Scientist: How does a nanobody grip a surface where glutamates and arginines sit among prolines and isoleucines? This site on PhnF, a transcriptional regulator of phosphonate metabolism, mixes charged groups that like water with hydrocarbon that avoids it.

The target is: MNGSQAGAPPLWRRIADRLGEEIDTGLWRPGDRLPSEAQLATRFGVNRHTLRRAVAELAAAGRLRVEQGRGTFVPPMPLLYRLGHRTRFSEAVLRQNRQPAWDLVRADIAPARGPVATALALRDGEPVIVLETLGTVDGRPVLLSDHRSPAERFPRLIDAFRSEGSITAALRRLGVEDYTRRSTRLAARPADPQEMRLLDLARGAPVLVSEGVNVDRAGVPIQWSLTRFAADRVEIVVDGDPGDATAESPAAPPAR

The starting binder is: EVQLVESGGGLVQAGGSLRLSCAASGSISSFSFMGWYRQAPGKQRVVVASIFSDGITLYSNSVKGRFTISRDNAKNTVYLQMNSLKPEDTAVYYCWLLTRSRVSYWGQGTQVTVSS

A model of the two together, with the target as the first chain:
Amino acid sequence: MNGSQAGAPPLWRRIADRLGEEIDTGLWRPGDRLPSEAQLATRFGVNRHTLRRAVAELAAAGRLRVEQGRGTFVPPMPLLYRLGHRTRFSEAVLRQNRQPAWDLVRADIAPARGPVATALALRDGEPVIVLETLGTVDGRPVLLSDHRSPAERFPRLIDAFRSEGSITAALRRLGVEDYTRRSTRLAARPADPQEMRLLDLARGAPVLVSEGVNVDRAGVPIQWSLTRFAADRVEIVVDGDPGDATAESPAAPPAR
Amino acid sequence: EVQLVESGGGLVQAGGSLRLSCAASGSISSFSFMGWYRQAPGKQRVVVASIFSDGITLYSNSVKGRFTISRDNAKNTVYLQMNSLKPEDTAVYYCWLLTRSRVSYWGQGTQVTVSS
């Protein structure tokens, strides 16, 4: 009685593989709570220690999340945030059958400085409208945005935002029917204290940082944005251009 | 060329009021916006209040409800009424105007000191 040693995988490995298959085939969907450890141990005919080790391996691989006092869950699907010329937070979330919301963190005016002044083609010191927003998906924070717009052109932007509930709708109310993203810069870094608090991130957790400039139909800058994404909850999607001629001039000429 | 001269600064106790004036050498009705900025020692100059050509006013959160910007086109003057002053309002206050052709002008500044 010794064939079990001859290359059979450890029992906990077989259980982890079986649970992984059940996740992959949709028996457990993203966000689902698994049965208790006791129930799973009974189902697989093993002791709790063996089951905990299988769960720990799946958790280490990012396939499960153990929440003390609440149980074990299949992680929710990351939000796929498609960077493009017209990507909007609420539409991206609704297209994925999830519930978008936002909170206004700050509405203020500030002088344009450095990269903001350059990106908006403003004189140093010229006033900008500041809108800082926190985006949530199914009640959980996923991104924190700092939006800056020329105050001279959009002096009522804060009021419009409060009335309309989105920056896109606010800009439309103020005469910008359409705008596109001229450029986006992406980077990663550890979250700072504000980001940890507002995005519910642990010390040292990463954020993806997106800095971009939106322009109106005439190519005039209307908004600089700095968005920080919770990297454990968001994937950035950048589609490849078709291999045809549309990729020859990916960068638009500078406005003016 | 437009010159701006600020006046009305001074020393005031916390809770007091001051009124700043910015007299322009040309018609202020031709500017796209006008504003008051302030610079505390060792800090960057920040916007306090703005008034736009259509009469809309904007205030930083630090002064909203306490300060009021206004203009008098007949006198070519922009005002900042400052009420309920606090020690953190201590700064040099500057007037800024931006023309429709996007030429800007700064005044020389006036000191406001709020004692506790």
């Amino acid at each position: 009685m010794n064939g079990s040693q001859a290359g059979a995988p450890p029992l906990w490995r077989r259980i982890a593989d079986r649970l992984g298959e059940e996740i992959d085939t949709g028996l457990w969907r993203p966000g689902d709570r698994l049965p208790s450890e006791a129930q799973l141990a009974t189902r697989f005919g093993v002791n709790r220690h063996t089951l905990r080790r299988a769960v720990a391996e799946l958790a280490a691989a990012g396939r499960l999340r153990v929440e003390q006092g609440r149980g074990t869950f299949v992680p929710p699907m990351p939000l796929l945030y498609r960077l493009g010329h017209r990507t909007r937070f609420s539409e991206a979330v609704l297209r994925q059958n999830r519930q978008p919301a936002w909170d206004l963190v700050r509405a203020d005016i500030a002088p344009a400085r450095g990269p903001v002044a350059t990106a908006l083609a403003l004189r140093d010191g010229e006033p900008v409208i500041v809108l800082e927003t926190l985006g949530t998906v199914d009640g959980r924070p996923v991104l924190l945005s700092d939006h800056r717009s020329p105050a001279e052109r959009f002096p009522r932007l804060i009021d419009a935002f409060r009335s309309e509930g989105s920056i896109t709708a606010a800009l439309r109310r103020l005469g910008v029917e359409d705008y596109t993203r001229r450029s986006t810069r992406l980077a990663a870094r550890p979250a700072d204290p504000q980001e940890m608090r507002l995005l519910d991130l642990a010390r040292g957790a990463p954020v993806l940082v997106s800095e971009g400039v939106n322009v109106d139909r005439a190519g005039v800058p209307i908004q600089w944005s700095l968005t920080r994404f919770a990297a454990d909850r968001v994937e950035i999607v950048v589609d490849g251009d078709p291999g045809d001629a549309t990729a020859e001039s990916p960068a638009a000429p500078p406005a003016r | 060329e437009v010159q701006l001269v600020e006046s009305g600064g001074g020393l005031v106790q916390a809770g007091g009021s001051l009124r700043l004036s910015c007299a322009a050498s040309g018609s202020i009705s031709s500017f796209s916006f006008m504003g008051w900025y302030r610079q505390a020692p060792g800090k960057q100059r920040v916007v306090v209040a703005s008034i736009f050509s259509d009469g809309i006013t904007l205030y930083s959160n630090s002064v909203k409800g306490r300060f009021t910007i206004s203009r008098d086109n007949a006198k070519n003057t922009v005002y900042l009424q400052m009420n309920s002053l606090k020690p953190e309002d201590t700064a040099v206050y500057y007037c800024w105007l931006l023309t429709r052709s996007r030429v800007s002008y700064w005044g020389q500044g006036t000191q406001v000191t709020v004692s506790s």

Colleague: All structures and binding verdicts here come from prediction, not measurement. Numbering is sequential along each chain, with no antibody scheme. Each round mutates the best design so far, the parent, and is judged against it.

Scientist: What comes of leucine in place of Phe52, in the binder's CDR2?

Colleague: The modelled interaction gets stronger, making this the parent. Phenylalanine touches target Ala151, Glu152 and Pro155, while leucine keeps only Pro155. However, binder Phe33 now reaches target Ala151, and binder Ser104 meets target Arg123. The smaller side chain may let its neighbours settle.

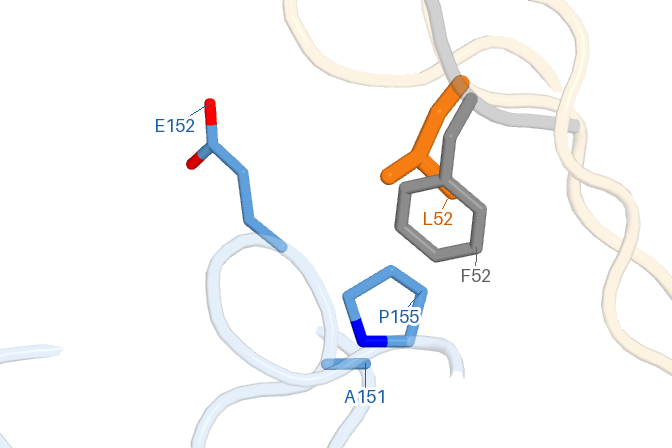
Leucine in place of Phe52 near target Ala151, Glu152 and Pro155, with the old side chain gray, the new orange and the target blue. Dashes in these pictures mark polar contacts in a single prediction; the discussion ignores those that don't recur across predictions.

Scientist: And aspartate in place of Ser32, in CDR1, with phenylalanine in place of Leu52?

Colleague: The modelled interaction gets much weaker. Serine's hydrogen bond to target Glu152 gives way to two neighbouring negative charges, which probably repel. The previous round's new contacts also vanish as phenylalanine returns, so neither mutation takes sole blame.

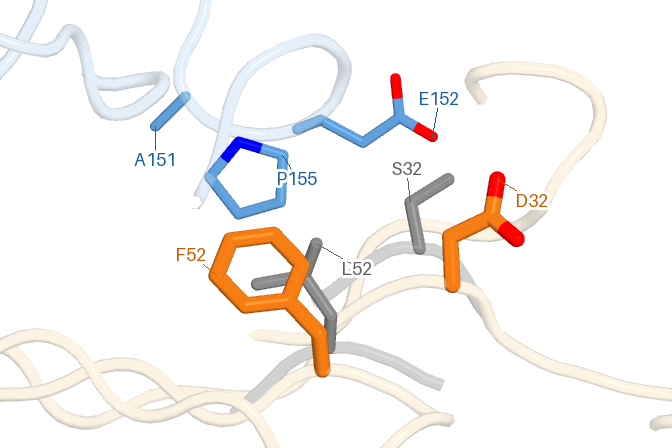
Aspartate in place of Ser32 and phenylalanine in place of Leu52, near target Ala151, Glu152 and Pro155.

Scientist: What about lysine in place of Ser32, with arginine in place of Trp96 in CDR3?

Colleague: That greatly weakens the modelled interaction, leaving no reliable pose. In the parent, serine bonds to target Glu152 and tryptophan rests against target Glu126 and Pro127. Adding positive charge near glutamates apparently isn't enough, though the two effects can't be separated.

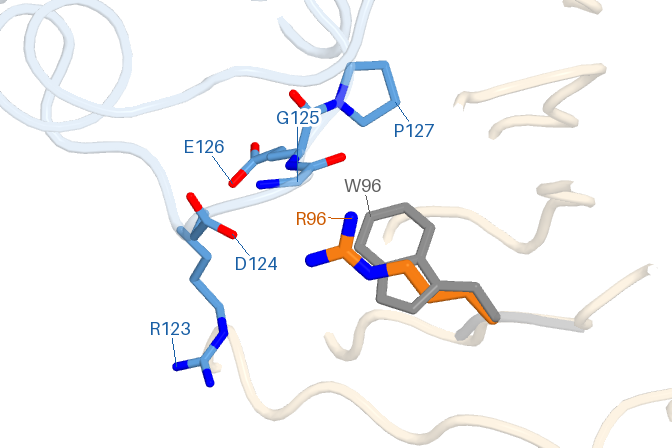
Arginine in place of Trp96, laid onto the parent's pose beside target Arg123 through Pro127.

Scientist: How does tyrosine in place of Ser32 fare?

Colleague: The modelled interaction is far weaker. Tyrosine touches target Glu152 without serine's hydrogen bond, and binder Ser104 loses target Arg123. The bulky ring may shift how the binder sits.

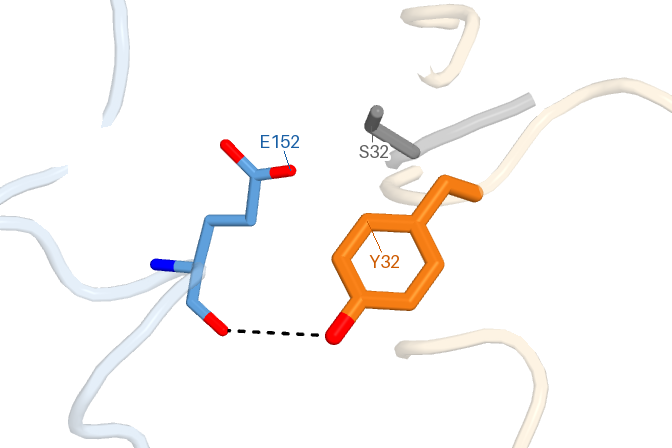
Tyrosine in place of Ser32, beside target Glu152.

Scientist: And glutamine in place of Leu58, in CDR2?

Colleague: It weakens the modelled interaction. Leucine lies against target Ile109, Ile129 and Pro155, whereas glutamine retains only Ile109. A polar amide seems a poor match for this hydrophobic patch.

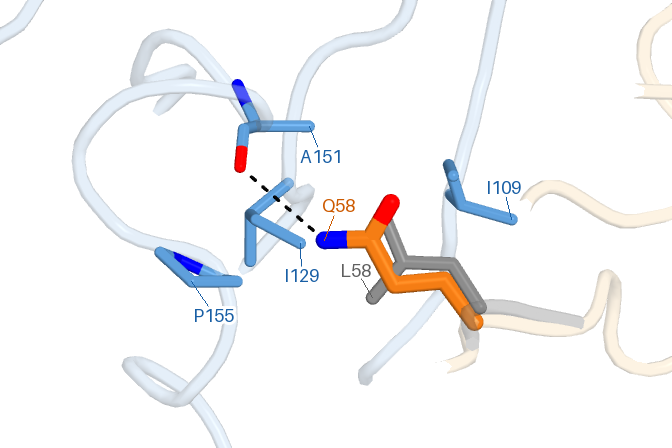
Glutamine in place of Leu58, near target Ile109, Ile129, Ala151 and Pro155.

Scientist: What follows from tyrosine in place of Phe33 in CDR1, plus lysine in place of Tyr59 in CDR2?

Colleague: A much weaker modelled interaction. The new tyrosine keeps target Pro127 and Glu152 but loses Ala151, and binder Ser104 leaves target Arg123. Binder position 59 only grazes target Asp108 and Ile109 either way. The added hydroxyl may fit poorly, but lysine could contribute too.

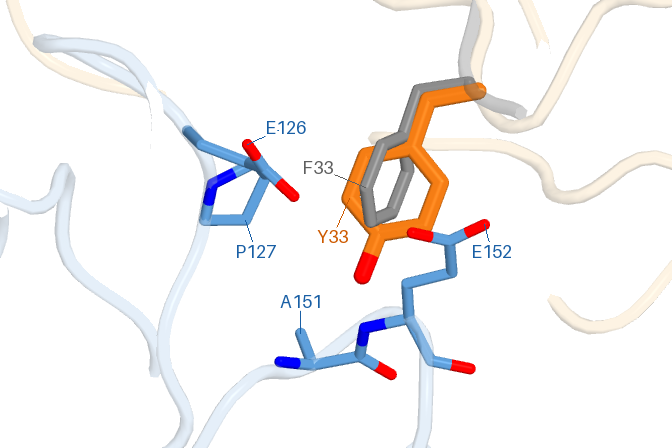
Tyrosine in place of Phe33, near target Glu126, Pro127, Ala151 and Glu152.

Scientist: What does leucine in place of Ser32 do?

Colleague: The modelled interaction is about unchanged, so the parent stays. Leucine still touches target Glu152, although that glutamate loses both serine's hydrogen bond and a salt bridge from binder Arg102. The hydrogen bond thus looks replaceable, suggesting that tyrosine's trouble here is size or shape.

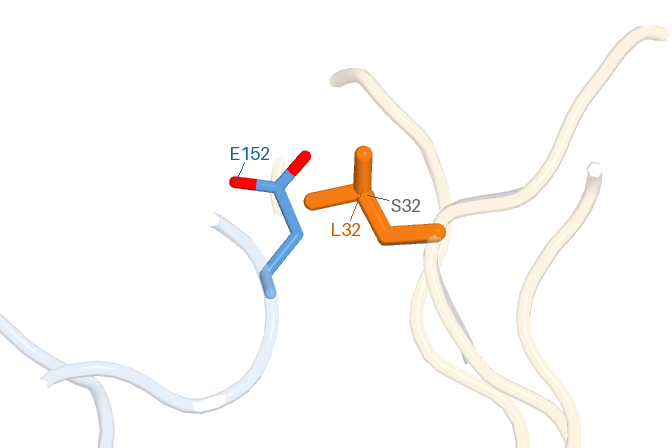
Leucine in place of Ser32, beside target Glu152.

Scientist: And phenylalanine in place of Leu58?

Colleague: The modelled interaction weakens sharply, and the binder can't be placed with confidence. Leucine's spot against target Ile109, Ile129 and Pro155 may not accommodate a rigid ring, however hydrophobic.

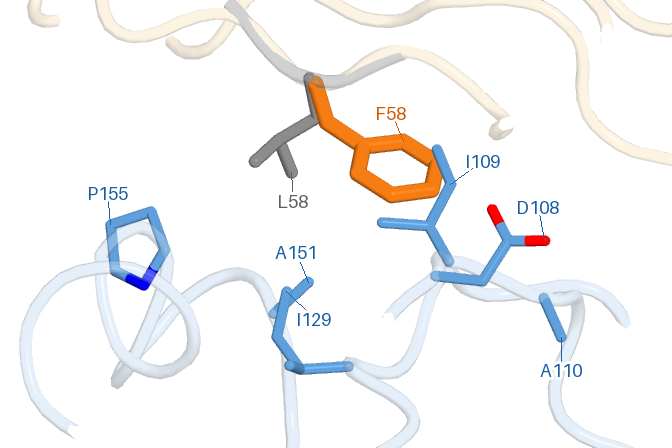
Phenylalanine in place of Leu58, laid onto the parent's pose near target Ile109, Ile129 and Pro155.

Scientist: How about valine in place of Leu58?

Colleague: Here too the modelled interaction gets far weaker. Valine holds target Ile109 and Pro155 but misses Ile129. Being shorter and branched nearer the backbone, it may fill the space less well.

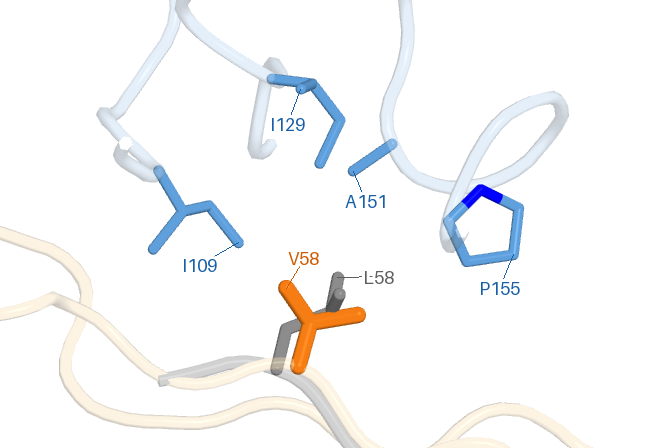
Valine in place of Leu58, near target Ile109, Ile129, Ala151 and Pro155.

Scientist: What happens with valine in place of Ser104, in CDR3?

Colleague: The modelled interaction becomes much weaker, with no dependable pose. Serine sits against target Arg123, where a small polar residue may fit better, but that contact hardly explains so large an effect.

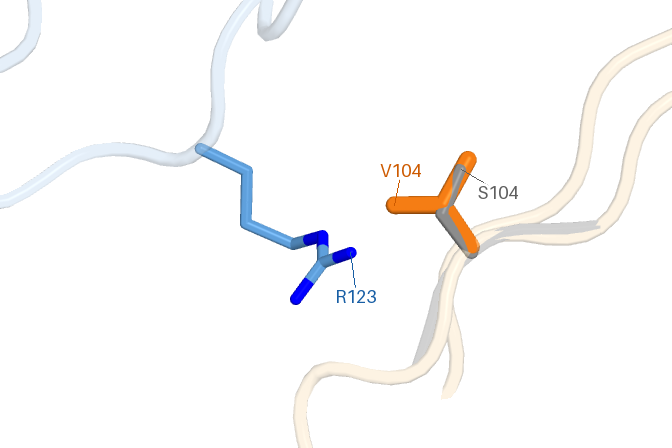
Valine in place of Ser104, laid onto the parent's pose beside target Arg123.

Scientist: And asparagine in place of Asp54 in CDR2, with lysine in place of Arg100 in CDR3?

Colleague: Together they strengthen the modelled interaction, and both join Leu52 in the new parent. Lysine forms a salt bridge with target Glu152, where arginine has no lasting contact, though binder Ser104 loses target Arg123. Neither residue at binder position 54 steadily touches the target. The bridge is a plausible cause, but removing aspartate's negative charge could also help.

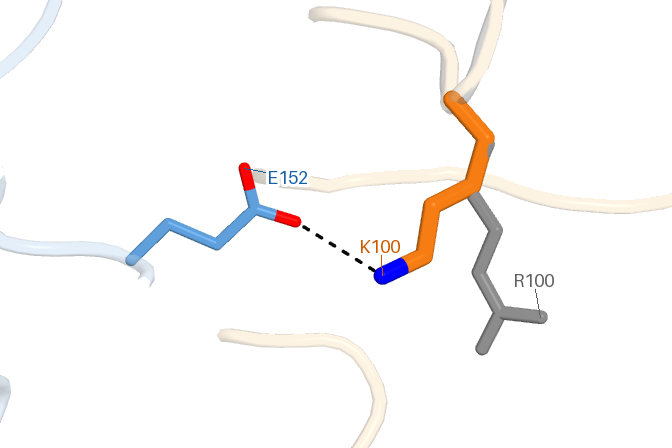
Lysine in place of Arg100, beside target Glu152.

Scientist: What about asparagine in place of Ser30, in CDR1?

Colleague: The modelled interaction holds roughly level, and the parent is kept. Neither side chain makes a persistent contact with the target, which fits that result.

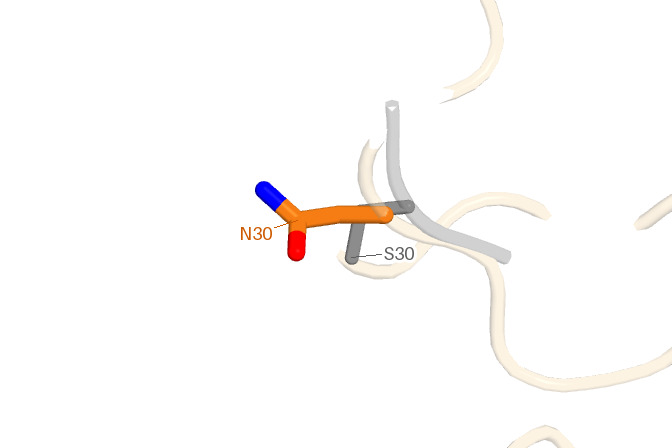
Asparagine in place of Ser30, with no target residue near enough to draw.

Scientist: And lysine in place of Phe33, with phenylalanine in place of Ile56 in CDR2?

Colleague: This pair leaves the modelled interaction far weaker and the pose uncertain. The parent's Phe33 spans target Glu126, Pro127, Ala151 and Glu152, while its Ile56 meets target Pro155 and Arg156. Lysine lacks a flat face and phenylalanine is bulkier than isoleucine, so either could spoil the fit.

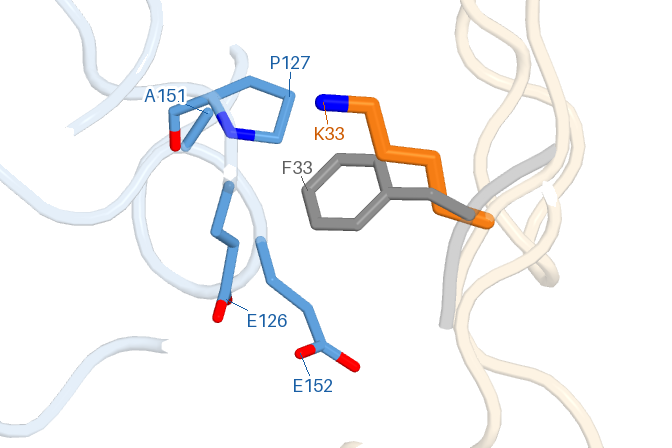
Lysine in place of Phe33, laid onto the parent's pose near target Glu126, Pro127, Ala151 and Glu152.

Scientist: How does phenylalanine in place of Trp96 turn out?

Colleague: The modelled interaction gets weaker. The smaller ring gives up tryptophan's hold on target Glu126 and Pro127. Binder Phe33 also loses target Ala151 and Glu152, and binder Leu52 loses that same glutamate, so tryptophan may help seat the wider interface.

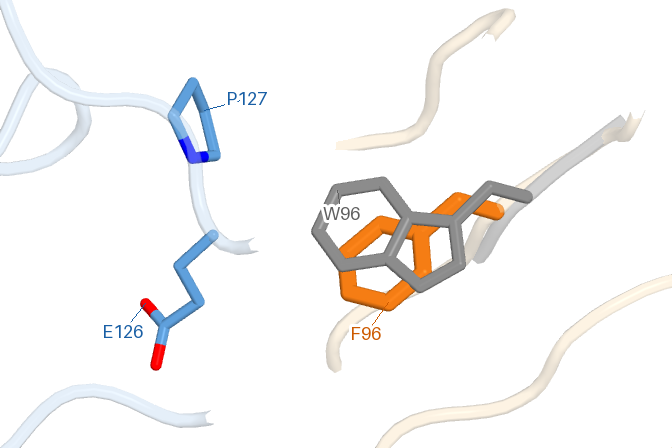
Phenylalanine in place of Trp96, near target Glu126 and Pro127.

Scientist: And serine in place of Arg102, in CDR3?

Colleague: That mutation weakens the modelled interaction. The backbone hydrogen bond to target Arg123 survives, but the salt bridges to target Glu126 and Glu152 go, which probably explains the cost. Binder Phe33 also loses target Glu126, while binder Ser32 gains packing against target Glu152.

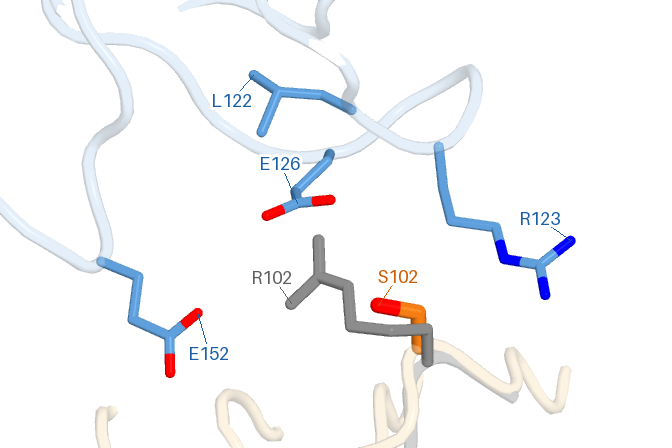
Serine in place of Arg102, near target Leu122, Arg123, Glu126 and Glu152.

Scientist: What of glycine in place of Leu52, with aspartate in place of Arg102?

Colleague: The modelled interaction is much weaker, and no trustworthy pose emerges. Glycine removes a side chain that touches target Glu152 and Pro155 in this parent. Aspartate puts negative charge where arginine bridges target Glu126 and Glu152. Both could plausibly hurt.

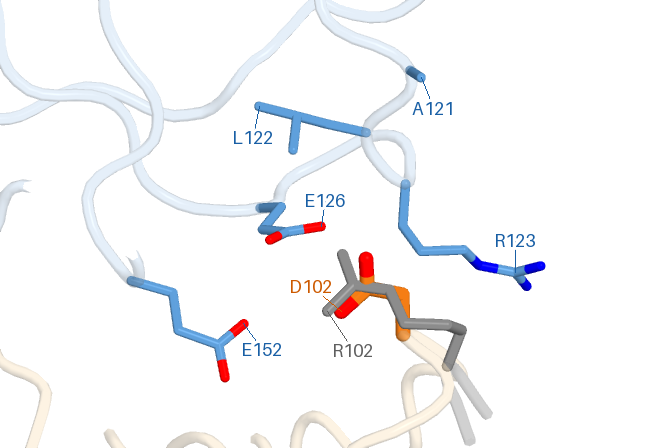
Aspartate in place of Arg102, laid onto the parent's pose near target Arg123, Glu126 and Glu152.

Scientist: And valine in place of Leu58, on the current parent?

Colleague: Again the modelled interaction weakens greatly. This time both side chains touch target Ile109 and Pro155, while binder Phe33 loses target Glu126. Missing target Ile129 therefore can't be valine's whole problem, and the contacts leave the size of the loss unexplained.

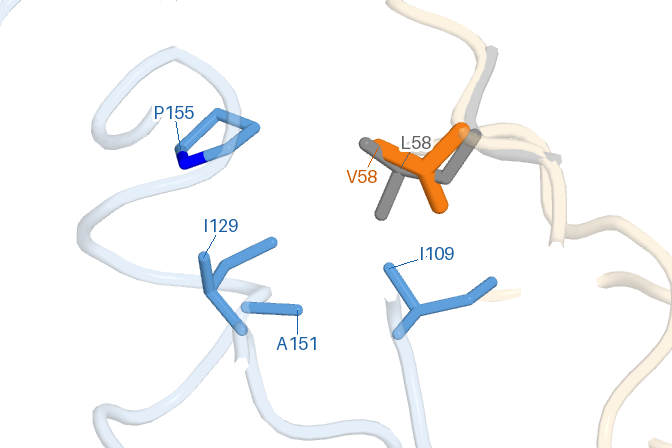
Valine in place of Leu58, beside target Ile109, Ile129, Ala151 and Pro155.

Scientist: Which design comes out best overall?

Colleague: The one carrying Leu52, Asn54 and Lys100. Its modelled interaction is far stronger than the starting binder's, and its interface is confidently predicted.

Its sequence is: EVQLVESGGGLVQAGGSLRLSCAASGSISSFSFMGWYRQAPGKQRVVVASILSNGITLYSNSVKGRFTISRDNAKNTVYLQMNSLKPEDTAVYYCWLLTKSRVSYWGQGTQVTVSS

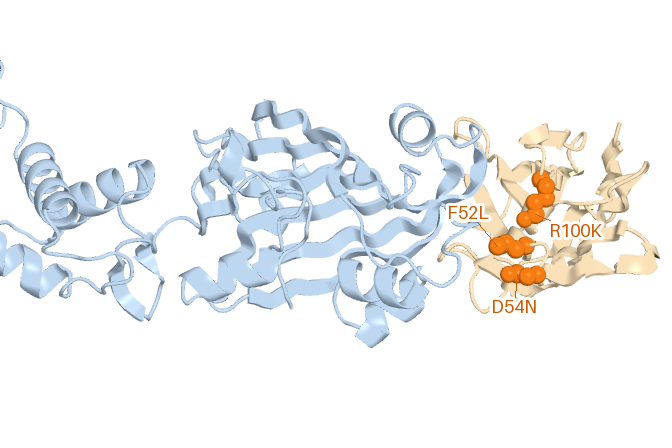
The whole final complex, with the target pale blue, the binder pale orange and side chains that differ from the start as orange spheres.

Scientist: So what does this target want from a binder?

Colleague: The predictions favor closely fitted hydrophobic side chains alongside well-placed positive charges. On the binder, that means leucine at 58 against target Ile109 and Pro155, leucine over phenylalanine at 52, and tryptophan's large ring at 96 against target Glu126 and Pro127. Binder Arg102 pairs with target Glu126 and Glu152, and binder Lys100 joins it at the latter. Binder Phe33 and Ile56 add packing, though no round isolates them or Lys100.

The binder's framework, never mutated here, also takes part: Tyr37, Arg45 and Asn61 supply hydrogen bonds, and Val47 lies against target Ile109 and Ala110.

The predictions tolerate asparagine at binder position 30 and leucine at 32. They disfavor glutamine, valine or phenylalanine at 58, tyrosine at 32, a smaller ring at 96, losing the charge at 102, valine at 104, and probably acidic residues facing the target's glutamates.